Target: the co-chaperone DjlA N-terminal domain-containing protein from Myxococcia, or possibly one domain of it.

Target sequence: MINIRRATIFRLRDRLKETGARPSIVVASGDSVLARAGILPPEEAAAVQSIEPVLEMMFLMMAADGTLSEEERVVIRGAVRELTEGFVRSATINAMLTGYEEHLARDGQEARLDSIVATLGDDAPGAESAFILAAAVAFADEKIEDAENELLDTFAEKAGISEERANQLLDELEQDWKTES

Starting minibinder: MMTFEEIIEIIKKLKEEGNYAEAFKTLKEILRQIYRDNGGNSDYLTYEELDELEDIYDELYDIVLEKEKAQQ

In silico complex, binder last:
């Protein structure tokens, strides 16, 4: 059962709001996951841009066989709703998730990690947010499988998160878990 | 804790009164509270019920957006 702790999601929301200036609206291309959603209102487009690489990282952690269960989809929609304060429609989230499934099947996990890292660029707070959310998904099962640990380590290496910093982030997540227990 | 039927009745009443902005705001906060209380896991609503609420939310979102455009 996936259960992202309230303290964790609130901290991520606040961090995403504090990291700042929103980029220009990304024009949907034929390859963009947003192409299925059509033209987004400006508020929704801004919210999507702030969370997209974080959401794809969460997807990769949850989609062990390349697809999501209904429980996993509900968890993702709830998390996105809280992180974006309700500014993203469920239809938009579903279109993004369908696109991530297609891209994973087409490109493979490593290529999608490279894409996430490229999108994040030099945004260290965004990379840490993606790491924390992915780790929180793994922690919600009350076990971390070897494949999940390896994915987190690979992402951290590609995103420039040091081993020491990654351990600090995991300690904070564990504290959030214990505080709400 | 609100049941699905209680949530639907509240939203229907607001829609019948023509109060779409309030219906949207109310449902948005209900959905956010469900997440905050359960960490994204709902033990008191089925996944089908949550999906229906999400569909209603999207409908209300579109109605409110269209009304805002008409007022420009």
């Amino acid at each position: 059962m996936i259960n992202i702790r309230r303290a964790t999601i609130f901290r991520l929301r606040d961090r995403l709001k504090e990291t700042g200036a929103r980029p220009s609206i990304v024009v949907a291309s034929g390859d963009s996951v947003l192409a299925r959603a059509g033209i987004l209102p400006p508020e929704e487009a801004a919210a999507v841009q702030s969370i997209e690489p974080v959401l794809e990282m969460m997807f990769l952690m949850m989609a062990a066989d390349g697809t999501l269960s209904e429980e996993e989809r509900v968890v993702i929609r709830g998390a996105v709703r809280e992180l974006t304060e309700g500014f993203v429609r469920s239809a938009t989230i579903n279109a993004m998730l369908t696109g991530y499934e297609e891209h994973l099947a087409r490109d493979g996990q490593e290529a999608r990690l490279d894409s996430i890292v490229a999108t994040l660029g030099d945004d260290a707070p965004g990379a840490e947010s993606a790491f924390i959310l992915a780790a929180a998904v793994a922690f919600a099962d009350e076990k971390i499988e070897d494949a999940e640990n390896e994915l987190l380590d690979t992402f951290a290496e590609k995103a420039g998160i040091s081993e020491e910093r990654a351990n600090q982030l995991l300690d904070e997540l564990e504290q959030d878990w214990k505080t709400e227990s | 804790m609100m049941t699905f039927e209680e949530i639907i009745e509240i939203i229907k009443k607001l829609k019948e009164e023509g109060n779409y902005a309030e219906a949207f705001k109310t449902l948005k906060e209900i959905l956010r509270q469900i997440y905050r209380d359960n960490g994204g896991n709902s033990d008191y609503l089925t996944y089908e019920e949550l999906d229906e609420l999400e569909d209603i939310y999207d409908e209300l979102y579109d109605i409110v957006l269209e009304k805002e455009k008409a007022q420009q």

All structures and binding effects here came from computation, not from measurement.

Round 1 tested L50→Y, and the predicted interaction with the target benefited. In the binder's third helix, L50 had only grazed the target's V74, whereas tyrosine packed against it. The longer aromatic side chain probably covered a hydrophobic surface that leucine could hardly reach. The binder's E54 lost a hydrogen bond to the target's S90, but the variant still became the baseline.

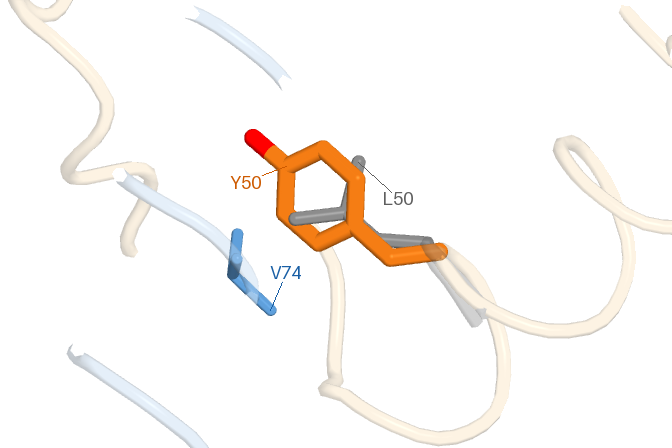
L50→Y beside the target's V74, with the old side chain in gray, the new one in orange and target residues in blue. Here and below, any dashes link polar atoms that lie close in one sampled model; the discussion ignores those that don't recur across predictions.

In round 2 the binder was modified through Y47→F, and its predicted affinity held about steady. Y47, also in the third helix, lay against the target's E70 and E71. Phenylalanine kept both contacts and touched V74 too. The ring therefore seemed sufficient, with little contribution from the hydroxyl. The baseline kept Y47.

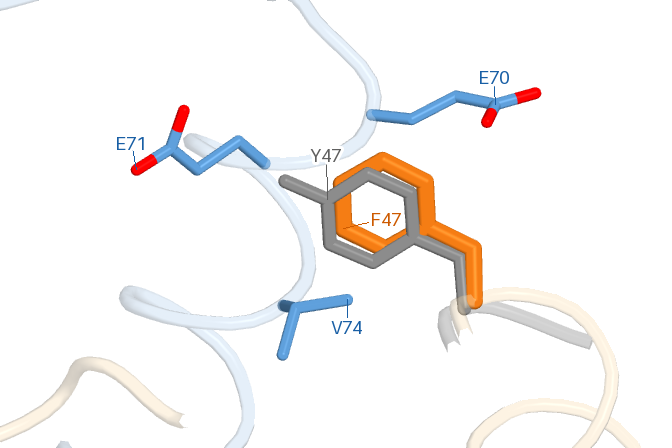
Y47→F with the target's E70, E71 and V74.

Round 3 was Y35→R, computed to be strongly destabilizing for binding. From the binder's second helix, Y35 had rested on the target's I9, G78, A79 and E82. The arginine variant could not be placed reliably on the target, so its contacts were unknown. A flexible, charged side chain was probably a poor match for this largely nonpolar patch, even with E82 nearby. Y35 stayed.

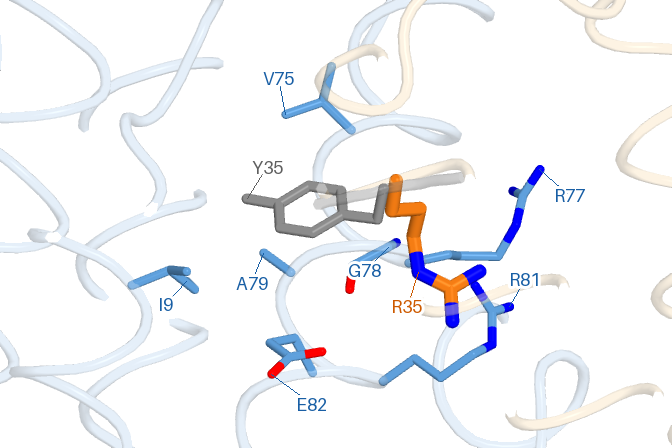
Y35→R laid onto the earlier design's pose, with target residues including I9, G78, A79 and E82.

Introducing D62→N in round 4 sharply lowered predicted binding. D62, in the third helix, had formed a salt bridge with the target's R89, and the variant had no dependable bound arrangement. Asparagine is nearly the same size as aspartate but neutral, which pointed to the negative charge as the important feature. The mutation was dropped.

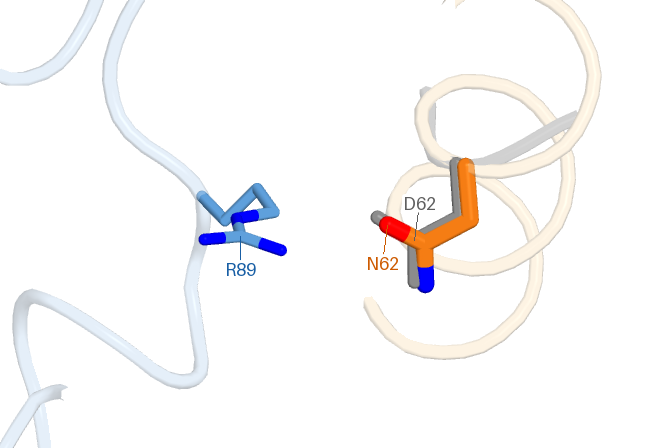
D62→N superimposed on the earlier design's pose, next to the target's R89.

With Y35→T in round 5, predicted binding went down. Of the tyrosine's contacts with the target's I9, G78, A79 and E82, threonine kept only G78. The binder's E54 also stopped packing against the target's R81. Glycine and alanine leave room on a helix surface for a large ring to lie close, and threonine was probably too small to fill it. The baseline was unchanged.

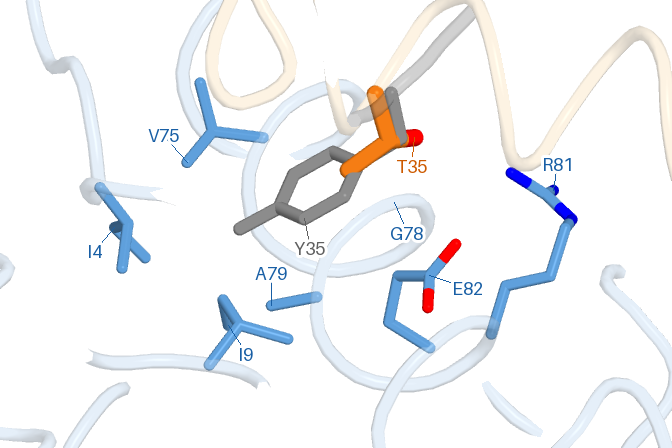
Y35→T among target residues including I4, I9, G78, A79 and E82.

Round 6 carried N38→T, and the binder was predicted to bind far less readily. N38, in the second helix, had no consistent contact with the target, and the variant's position on the target was uncertain. The contacts did not explain this loss. One possibility was that a β-branched residue disturbed the end of the helix and the turn after it. N38 was kept.

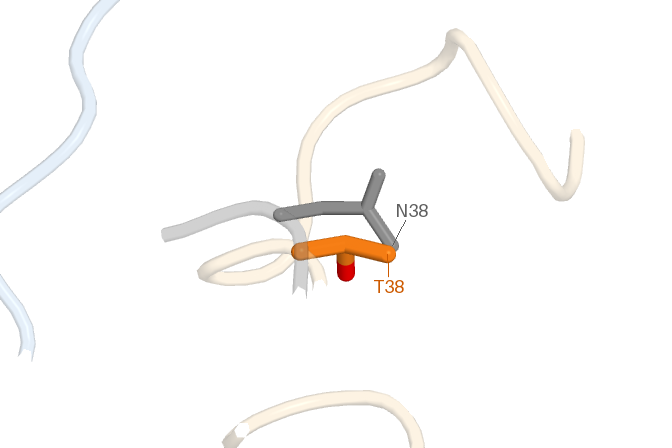
N38→T, with no target residue near enough to be drawn.

Round 7 tested Y57→L, and the modelled interaction suffered badly. From the third helix, Y57 had hydrogen-bonded to the backbone of G86 in a target loop. Leucine packed against the target's R81, but its side chain could not make that bond. Elsewhere, the binder's L31 lost contact with R81, and its Y35 exchanged the target's I9 and A79 for V74. The tyrosine may thus have helped hold the whole interface in register, and it was retained.

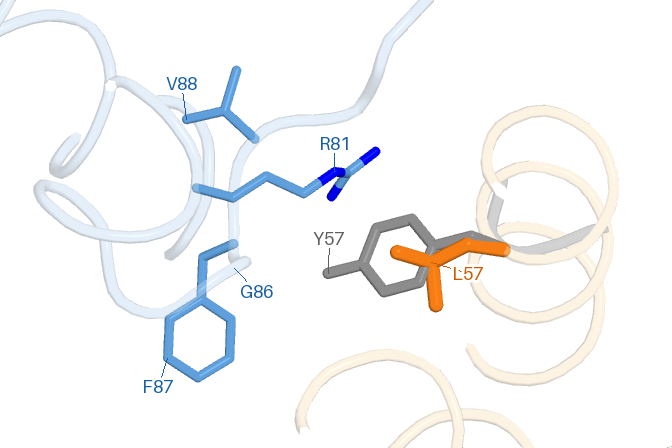
Y57→L with the target's R81, G86, F87 and V88.

In round 8 the mutation was R32→K, and predicted affinity fell. R32, in the second helix, had packed on the target's R81 and E85 and formed a salt bridge with E82, while sitting near the like-charged R13. Lysine touched R81 and E82 but lost the bridge and the E85 contact. The binder's E54 again lost its packing on R81. Positive charge alone was apparently not enough, perhaps because lysine lacks arginine's broad, flat end. R32 stayed.

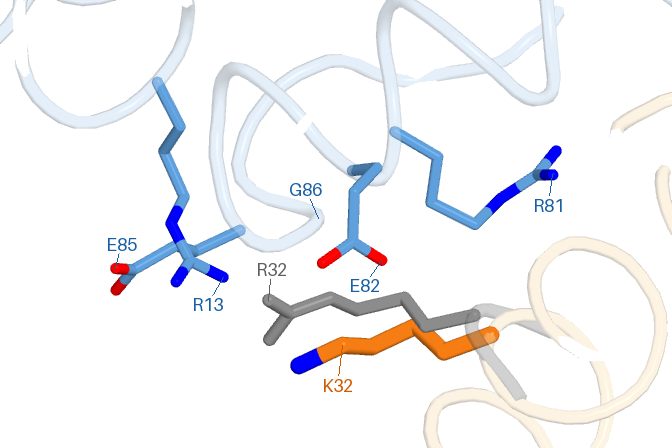
R32→K with the target's R13, R81, E82, E85 and G86.

The round 9 variant, D62→Y, was predicted to destabilize binding heavily. Tyrosine packed against the target's R89 and hydrogen-bonded to it, replacing the aspartate's salt bridge. Both this residue and asparagine were neutral, and both fared much worse, suggesting that R89 needed an opposite charge more than it needed extra contact. The baseline kept D62.

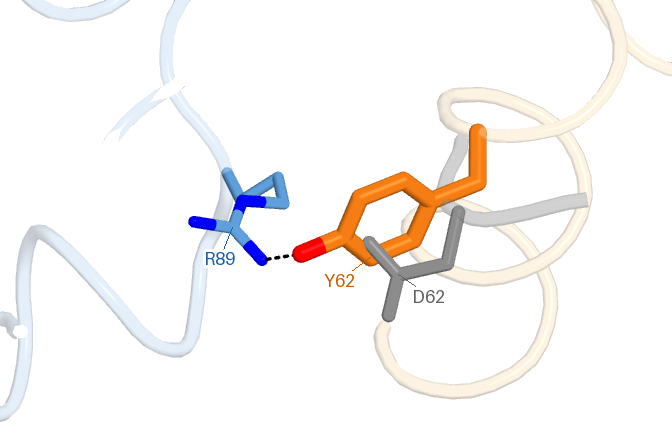
D62→Y beside the target's R89.

Introducing D58→Y in round 10 greatly reduced computed binding. D58, in the third helix, had lain against the target's R89 and S90 and hydrogen-bonded to the backbone of S90 and A91. No trustworthy complex emerged for the variant. A small carboxylate suits the exposed backbone NH groups at the start of a helix, as here, and a bulky ring probably could not take over that capping role. The mutation was not kept.

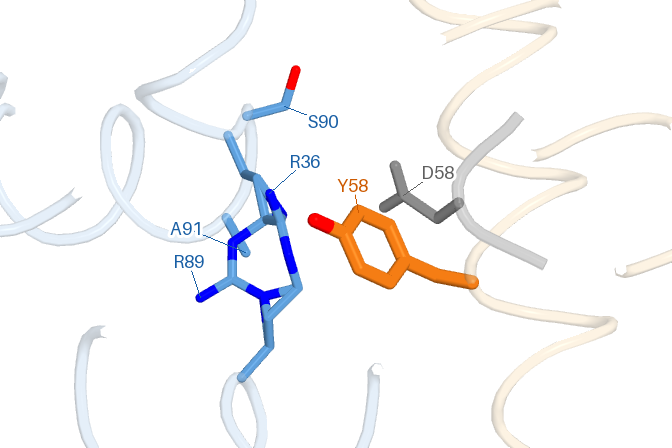
D58→Y with the target's R36, R89, S90 and A91.

With E54→R in round 11, predicted binding went down steeply. E54, in the third helix, had formed salt bridges with the target's R77 and R81 and packed against both, as well as S90. How the variant would sit on the target was unresolved. Reversing the charge presumably removed the attraction to these arginines and added repulsion. E54 remained.

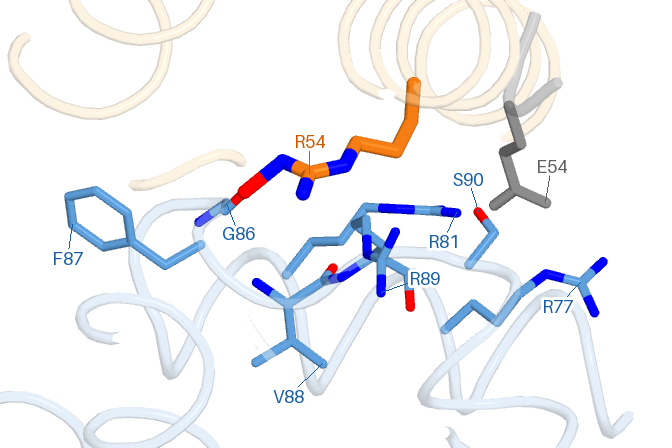
E54→R with target residues including R77, R81, R89 and S90.

Round 12 carried R32→F, and the binder was predicted to bind about as before. Phenylalanine packed on the target's R81, E82 and E85, giving up the salt bridge to E82 but also removing the like charge near R13. The binder's K28 lost contact with the target's G86. Taken with the lysine result, this suggested that a broad, flat side chain mattered more here than charge. With no clear gain, the baseline kept R32.

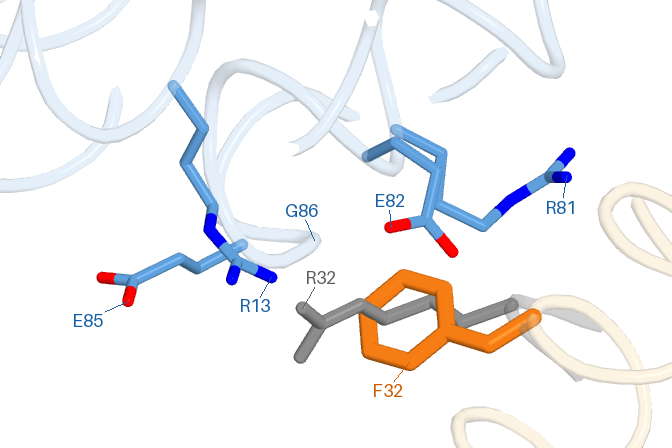
R32→F with the target's R13, R81, E82, E85 and G86.

Round 13 tested K28→P, and the predicted interaction suffered severely. K28 had touched the target's G86, and the variant could not be positioned with any certainty. That contact had also disappeared in round 12 at little apparent cost. The likelier cause was proline itself, which lacks a backbone NH and would tend to distort the binder's second helix. K28 was retained.

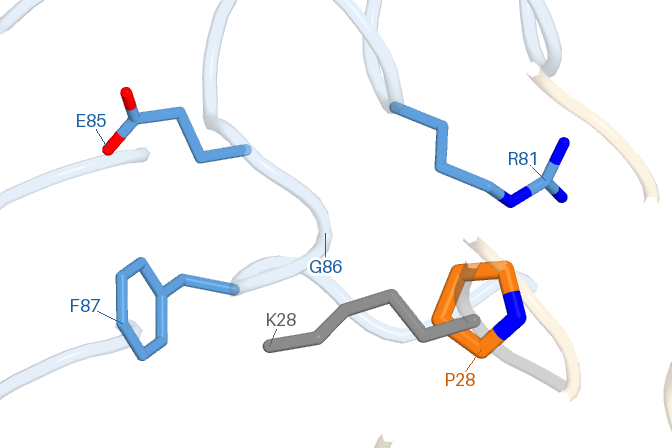
K28→P laid onto the earlier design's pose, with the target's R81, E85, G86 and F87.

In round 14 the binder was altered through E54→V, and its predicted affinity fell a long way. The variant gave no reliable binding geometry. Valine is short and uncharged, so it could not reproduce the glutamate's salt bridges to the target's R77 and R81. Since a neutral residue was very costly, as arginine had been, losing the negative charge seemed damaging even without added repulsion. The baseline stood.

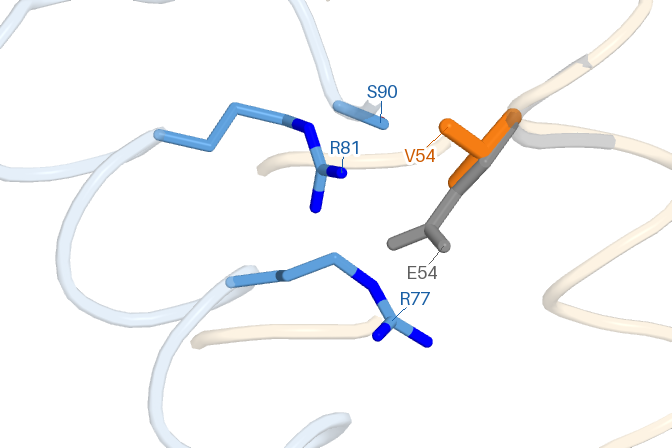
E54→V overlaid on the earlier design's pose, with the target's R77, R81 and S90.

Round 15 was Y35→W, computed to be stabilizing for binding. Tryptophan kept the tyrosine's packing on the target's I9, G78 and A79, though not on E82. It also reached I4 and hydrogen-bonded to the backbone of V75. The larger ring probably filled the nonpolar patch more completely, while its indole NH supplied a donor. This fitted the losses with arginine and threonine, neither of which offers an aromatic face. The variant, now carrying Y50 and W35, became the baseline.

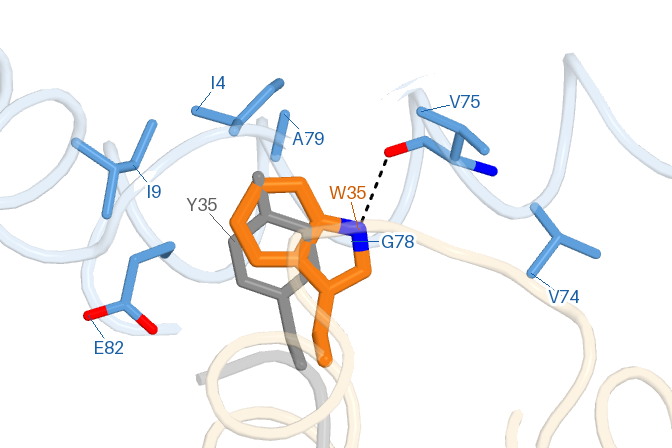
Y35→W with target residues including I4, I9, V75, G78 and A79.

Introducing R36→F in round 16 raised predicted binding. The binder's R36, in the second helix, had packed on the target's F10 and E82 and formed a salt bridge with E82. Phenylalanine lost the bridge but kept that packing, added R6 and I9, and made a hydrogen bond to the target's N3 through its own backbone. Burying a ring beside I9 and F10 probably outweighed the lost charge pair.

Other contacts shifted too. The binder's Y47, E54 and Y57 gained, respectively, packing on the target's V74, a hydrogen bond to S90 and packing on R81. Its K28 and R32 lost their respective contacts with G86 and E85, and its D37 lost a salt bridge to R6. The mutation was carried into the baseline.

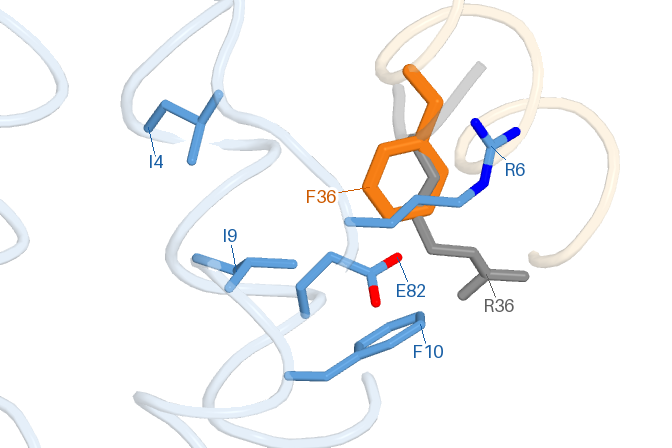
R36→F with the target's I4, R6, I9, F10 and E82.

The best design overall combined L50→Y, Y35→W and R36→F. It was predicted to bind far better than the starting minibinder, and its interface was modelled with confidence.

Final sequence: MMTFEEIIEIIKKLKEEGNYAEAFKTLKEILRQIWFDNGGNSDYLTYEEYDELEDIYDELYDIVLEKEKAQQ

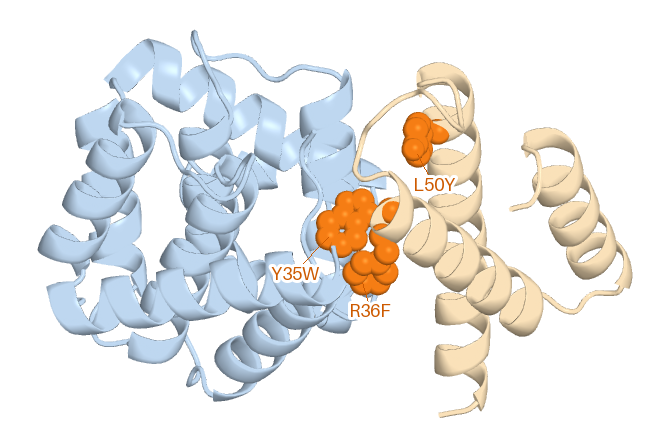
The whole final complex, with the target in pale blue, the binder in pale orange and the side chains that differ from the start as orange spheres.

The predictions favored a binder that brought aromatic rings to the target's nonpolar surface. Tryptophan at binder position 35 covered I4, G78 and A79, phenylalanine at 36 lay against I9 and F10, and tyrosine at 50 reached V74. Position 47 accepted tyrosine or phenylalanine, and position 32 accepted the flat side chains of arginine or phenylalanine.

On the target's basic side, the predictions favored acids along the binder's third helix: E54 for R77 and R81, D58 for the backbone of S90 and A91, and D62 for R89. Tyrosine was preferred at 57, where it bonded to the backbone of G86. The binder's D51, Y61 and L65 also met the target, at R77, the F87–R89 loop and P41 respectively, but were never varied.

The changes to avoid, on these predictions, were removing or reversing the charges at 54, 58 and 62, and placing a small or charged residue at 35, leucine at 57, lysine at 32 or proline within the second helix. Threonine at 38 was also strongly disfavored, a reminder that a residue without steady target contacts was not necessarily free to change.